# Shaping a minibinder for a LysR family regulator

A tryptophan sits in a loop just past one of the target's strands, offering a binder its broad aromatic ring. The target is a LysR family transcriptional regulator from Streptosporangiales, possibly just one domain of it. Nothing here comes from the lab: every structure and every effect is computed.

Target sequence: MDLDLGQVRAFVAVAGHLHFGRAAEELSISQQAVSKRVARLEAALGVPLLTRGNVEPTDAGRRFLEPARELLRSADAAVGAVHAVGRPLRIDLWGHLYGPARTVAPVIGARPGKSGRSPSSTRSRSTPGR

Starting binder: SPSEYMTKEMLERIEEFKTEEGMNLIESMLKNKKEEDVDFLSELFSSMSRFIAGGGGPPVKTLEYDLNSEKDISAAMSFIRELFKAYEEKVASQ

The binder's strand pairs with target residues L89 to L93, while its third helix runs from target R87 to that tryptophan, W94. Each mutant is built on the best design so far and compared with it. Mutated positions belong to the binder, and the residues they touch belong to the target.

## Along the target's strand

Should I expect V to F at position 38, D to Y at 39 and A to Q at 86 to boost binding? V38 and D39 lie against target R87, D39 forming a salt bridge, and A86 touches R102.

Prediction: No, expect a decline. No reliable binding arrangement emerges. Two aromatic rings may crowd R87 while removing a charge partner, but the mutations cannot be judged separately.

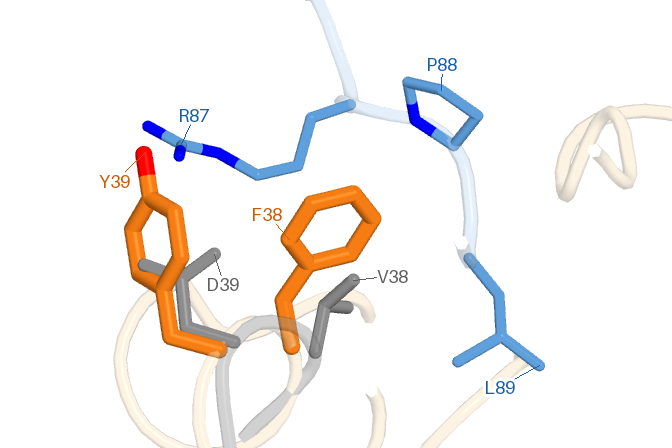
V to F at position 38 and D to Y at 39 near target R87, P88 and L89, with old side chains gray, new ones orange and target residues blue. In every panel, a dashed line is a polar contact in that particular model; the discussion ignores those that don't recur across predictions.

Say we engineer L to N at position 63, where the strand's leucine touches target L93 and its backbone pairs with I91. Gain, loss or no real change?

Prediction: No real change. The L93 contact goes, but the backbone hydrogen bond survives, and the binder resettles with its F79 against target L97. The pairing probably matters more than this side chain.

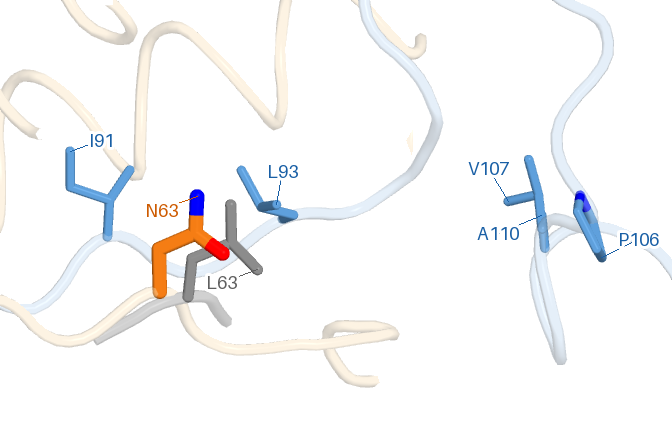
L to N at position 63, near target I91 and L93.

Would skipping E to D at position 35, F to L at 45 and A to E at 86 mean missing a better binder? E35 forms a salt bridge with target R87, F45 covers L89 and I91, and A86 touches R102.

Prediction: No, expected binding is about the same. D35 and L45 keep their partners, perhaps because each preserves the original chemistry. E86 meets Y98 instead as the binder moves.

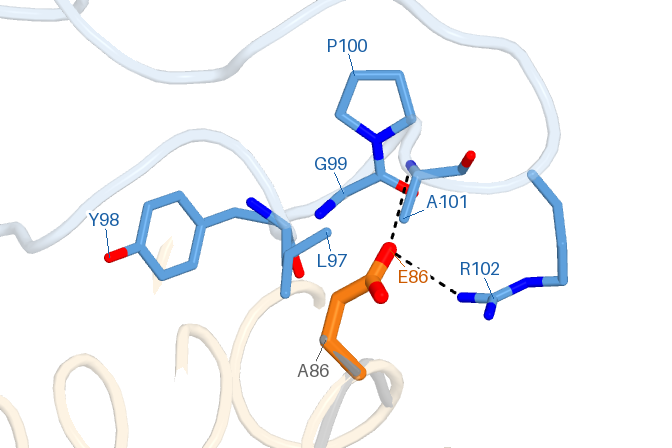
A to E at position 86, near target Y98 and R102.

## The second helix and the hydrophobic contacts

Should I expect a boost from N to Q at position 32, a second-helix residue with no lasting target contact?

Prediction: No, expect no change. In an altered pose, the longer amide hydrogen-bonds to target D76 and touches V79, while binder E21, S28 and K31 also reach the target. Added contacts alone evidently guarantee nothing.

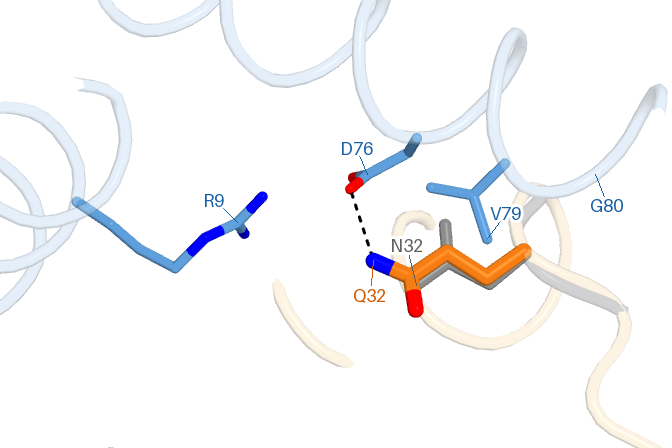
N to Q at position 32, near target D76 and V79.

Say we make only F to L at position 45, whose ring rests on target L89 and I91. Gain, loss or neither?

Prediction: Neither. Leucine touches both, suggesting that this patch needs a hydrophobic partner but not an aromatic one.

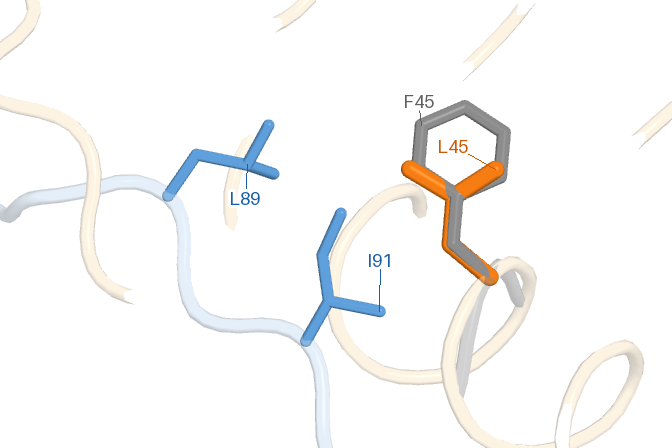
F to L at position 45, facing target L89 and I91.

Would I miss a better binder by dropping the mutant with M to L at position 6, M to Q at 10 and F to L at 45? Of these, only F45 steadily touches the target, at L89 and I91.

Prediction: No, it is expected to bind about the same. Despite some repositioning, L45 keeps both partners, and the other two residues stay out of the interface.

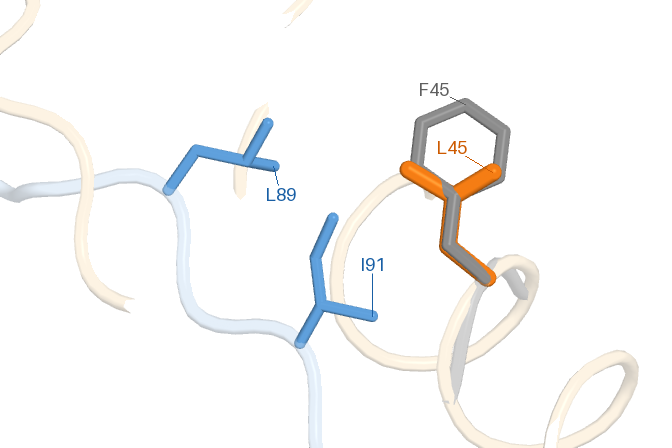
F to L at position 45 in the triple mutant, beside target L89 and I91.

Should I expect I to L at position 52, V to I at 60 and S to R at 93 to help? I52 touches target L97, V60 pairs with L93 and leans on W94, and binder S93 has no regular partner.

Prediction: No, expect no change. I60 adds target G95 and binder N32 reaches D76, but position 52 loses L97. Binder S49 also loses its bond to W94, and F79 its contact with L93. Gains and losses may cancel.

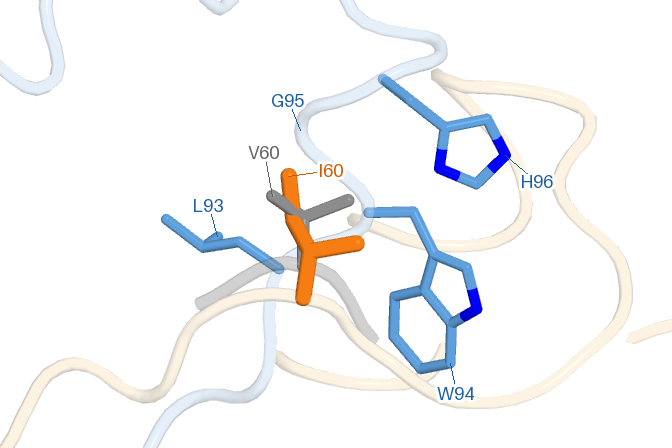
V to I at position 60, near target L93, W94 and G95.

## The paired strands and their flanks

Say we combine S to V at position 46, R to K at 50 and L to P at 63. S46 hydrogen-bonds to the backbone of target D92, R50 lies on W94, and L63 pairs with I91 and touches L93. Gain, loss or no real change?

Prediction: A large loss, with no dependable pose. Proline lacks the backbone NH used in strand pairing, which the tolerated asparagine retains. That makes it a likely culprit, though valine also removes the hydroxyl at 46.

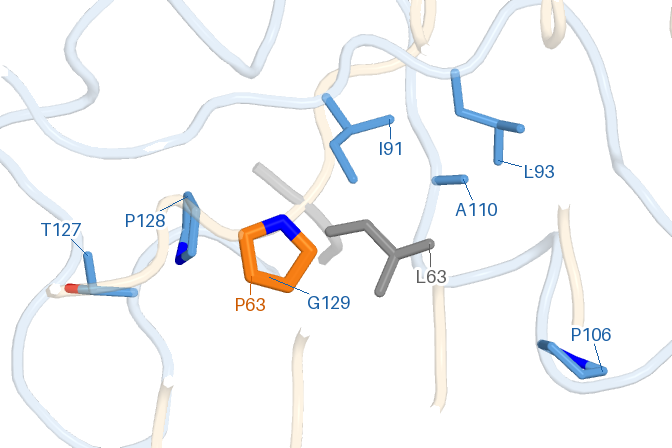
L to P at position 63, near target I91 and L93.

Would leaving out N to D at position 32, A to R at 53 and Y to S at 65 cost me a better binder? N32 has no settled contact, A53 touches target W94, and Y65 pairs with and rests on L89.

Prediction: No, computed binding falls sharply, and the binder finds no convincing placement. Arginine may be too large at 53, serine may uncover L89, or aspartate may repel target D76. None is tested alone.

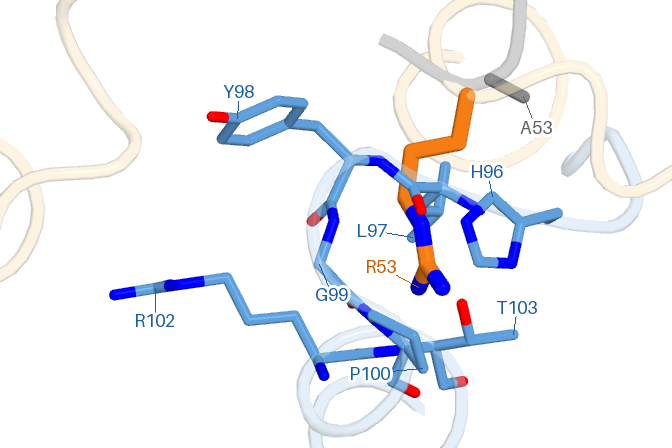
A to R at position 53, near target H96, L97 and Y98.

Should I expect a boost from V to I at position 38, which sits against target R87?

Prediction: No, expect no change. Isoleucine makes the same contact, so its extra carbon seems to fit without adding anything.

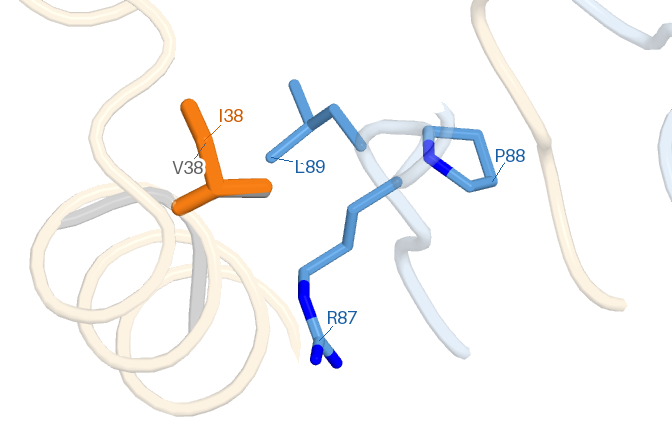
V to I at position 38, beside target R87.

Say we introduce K to P at position 8, Y to F at 65 and Y to F at 87. Only Y65 holds the target, through backbone and side-chain contact with L89. Gain, loss or neither?

Prediction: Neither. F65 keeps L89 and, as the binder adjusts, also reaches I91 and I108. The tyrosine hydroxyl appears dispensable.

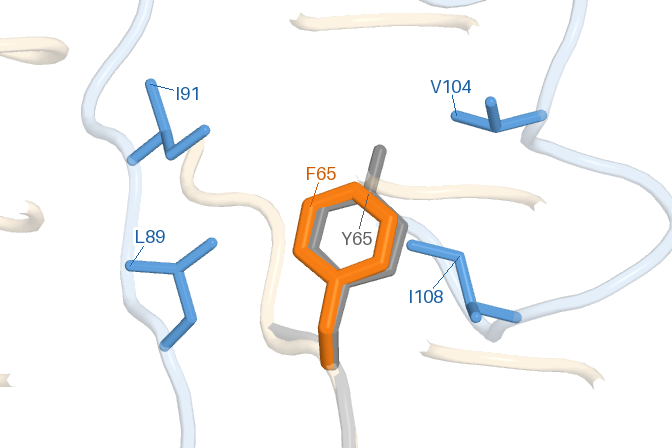
Y to F at position 65, near target L89, I91 and I108.

Would passing over N to F at position 32, E to L at 64 and K to D at 90 mean missing a better binder? E64 touches target P88 and forms a salt bridge with R90, while the other two lack steady contacts.

Prediction: No, expected binding drops steeply, leaving no trustworthy pose. Losing the salt bridge is a plausible cause, but the other mutations may contribute.

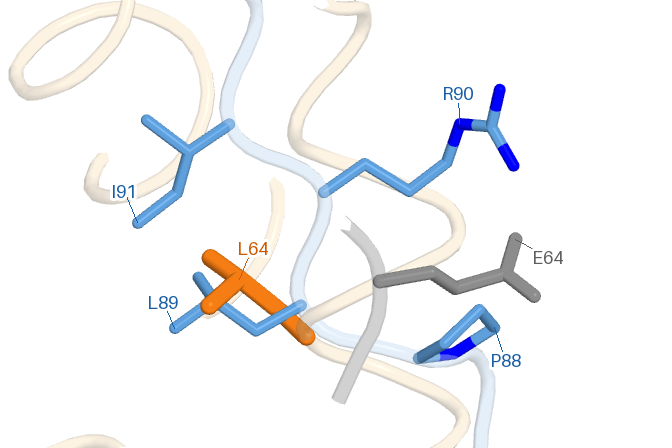
E to L at position 64, near target P88 and R90.

## The target's helix and tryptophan loop

Should I expect K to L at position 31 to boost binding? This second-helix lysine only grazes target A77.

Prediction: Yes, a large boost is likely, and this mutant becomes the best design so far. Leucine nestles against R73, D76 and A77. Binder E21 now meets target G16 and H17, and binder S28 hydrogen-bonds to D76. Leucine probably suits the alanine and the carbon portions of its charged neighbours, anchoring helix against helix.

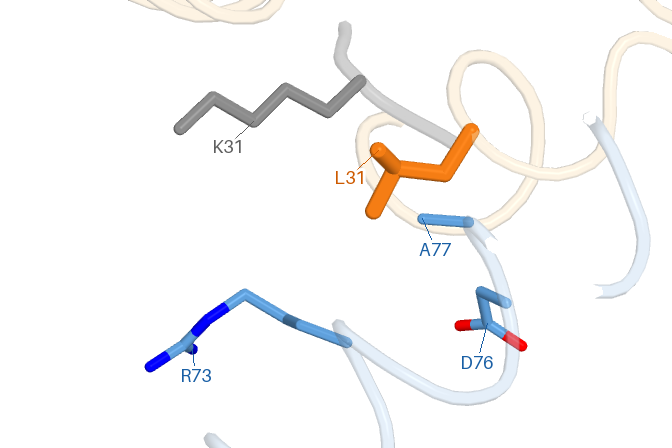
K to L at position 31, against target R73, D76 and A77.

Say we add N to Q at position 32, L to M at 44 and F to L at 45. In the current design, N32 hydrogen-bonds to target D76, L44 has no stable contact, and F45 touches I91. Gain, loss or no real change?

Prediction: Gain, and all three are carried forward. The binder settles differently, with Q32 keeping its hydrogen bond while lying against D76 and V79, and L45 touching both L89 and I91. M44 makes no lasting contact. The mutations at 32 and 45 are each neutral in the starting design, so L31 may change their value, but none can take sole credit.

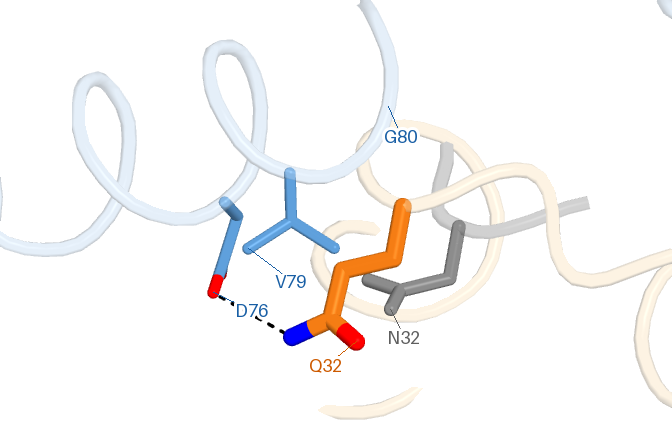
N to Q at position 32, beside target D76, V79 and G80.

Would skipping R to M at position 50, where arginine lies on target W94, mean missing a better binder?

Prediction: No, modelled binding declines. Methionine still touches W94 in a shifted pose, so the contacts do not explain the loss. Arginine's positive charge may interact favorably with the ring.

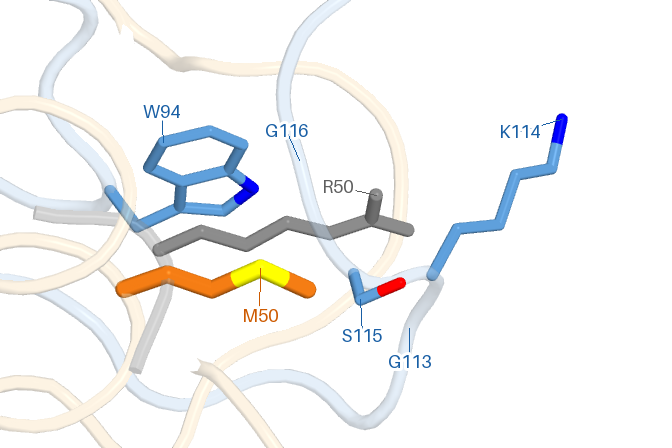
R to M at position 50, beside target W94.

Should I expect a boost from Q to S at position 32, where glutamine hydrogen-bonds to target D76 and touches V79?

Prediction: No, expect a decline. Serine only brushes D76, V79, G80 and H83, and is probably too short to hold the hydrogen bond.

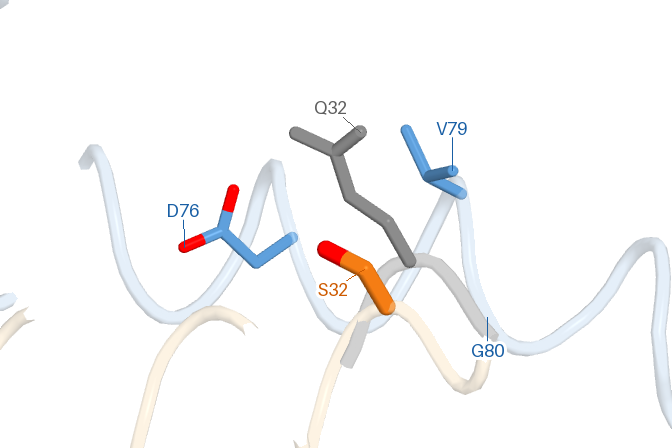
Q to S at position 32, near target D76, V79 and G80.

Say we engineer G to Y at position 54, a loop residue with no consistent target contact. Gain, loss or neither?

Prediction: Neither. The binder moves and its F79 meets target V107, but the tyrosine finds no steady partner.

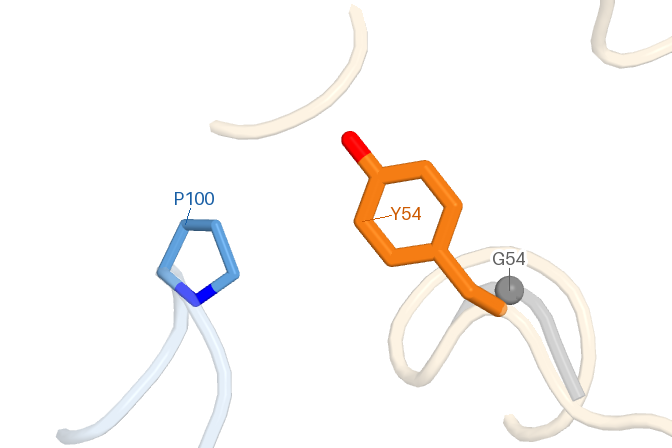
G to Y at position 54, near target P100.

## The whole interface

The best design overall carries K to L at position 31, N to Q at 32, L to M at 44 and F to L at 45. It is predicted to bind far better than the start, with a confidently modelled interface.

Final binder: SPSEYMTKEMLERIEEFKTEEGMNLIESMLLQKKEEDVDFLSEMLSSMSRFIAGGGGPPVKTLEYDLNSEKDISAAMSFIRELFKAYEEKVASQ

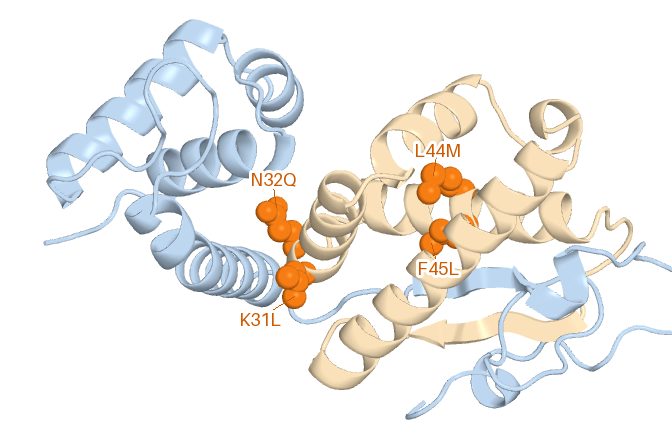
The final complex, with the target pale blue, the binder pale orange and side chains that differ from the start as orange spheres.

The predictions favor a binder that pairs its strand, positions 60 to 65, with target L89 to L93 while also gripping the helix around target D76. That grip is best served by leucine at 31 and a long polar side chain, glutamine, at 32. The favored design keeps hydrophobic residues at 45 and 65 over target L89, and arginine at 50 against W94. It also retains acids at 35 and 39 for target R87 and at 64 for R90, with serines at 42, 46 and 49 bonding to the target's backbone.

The predictions argue against serine at 32 and methionine at 50. More tentatively, since the evidence comes from combined mutations, they discourage proline in the paired strand, bulky residues at 38 and 53, a small one at 65, and loss of the acids at 39 and 64.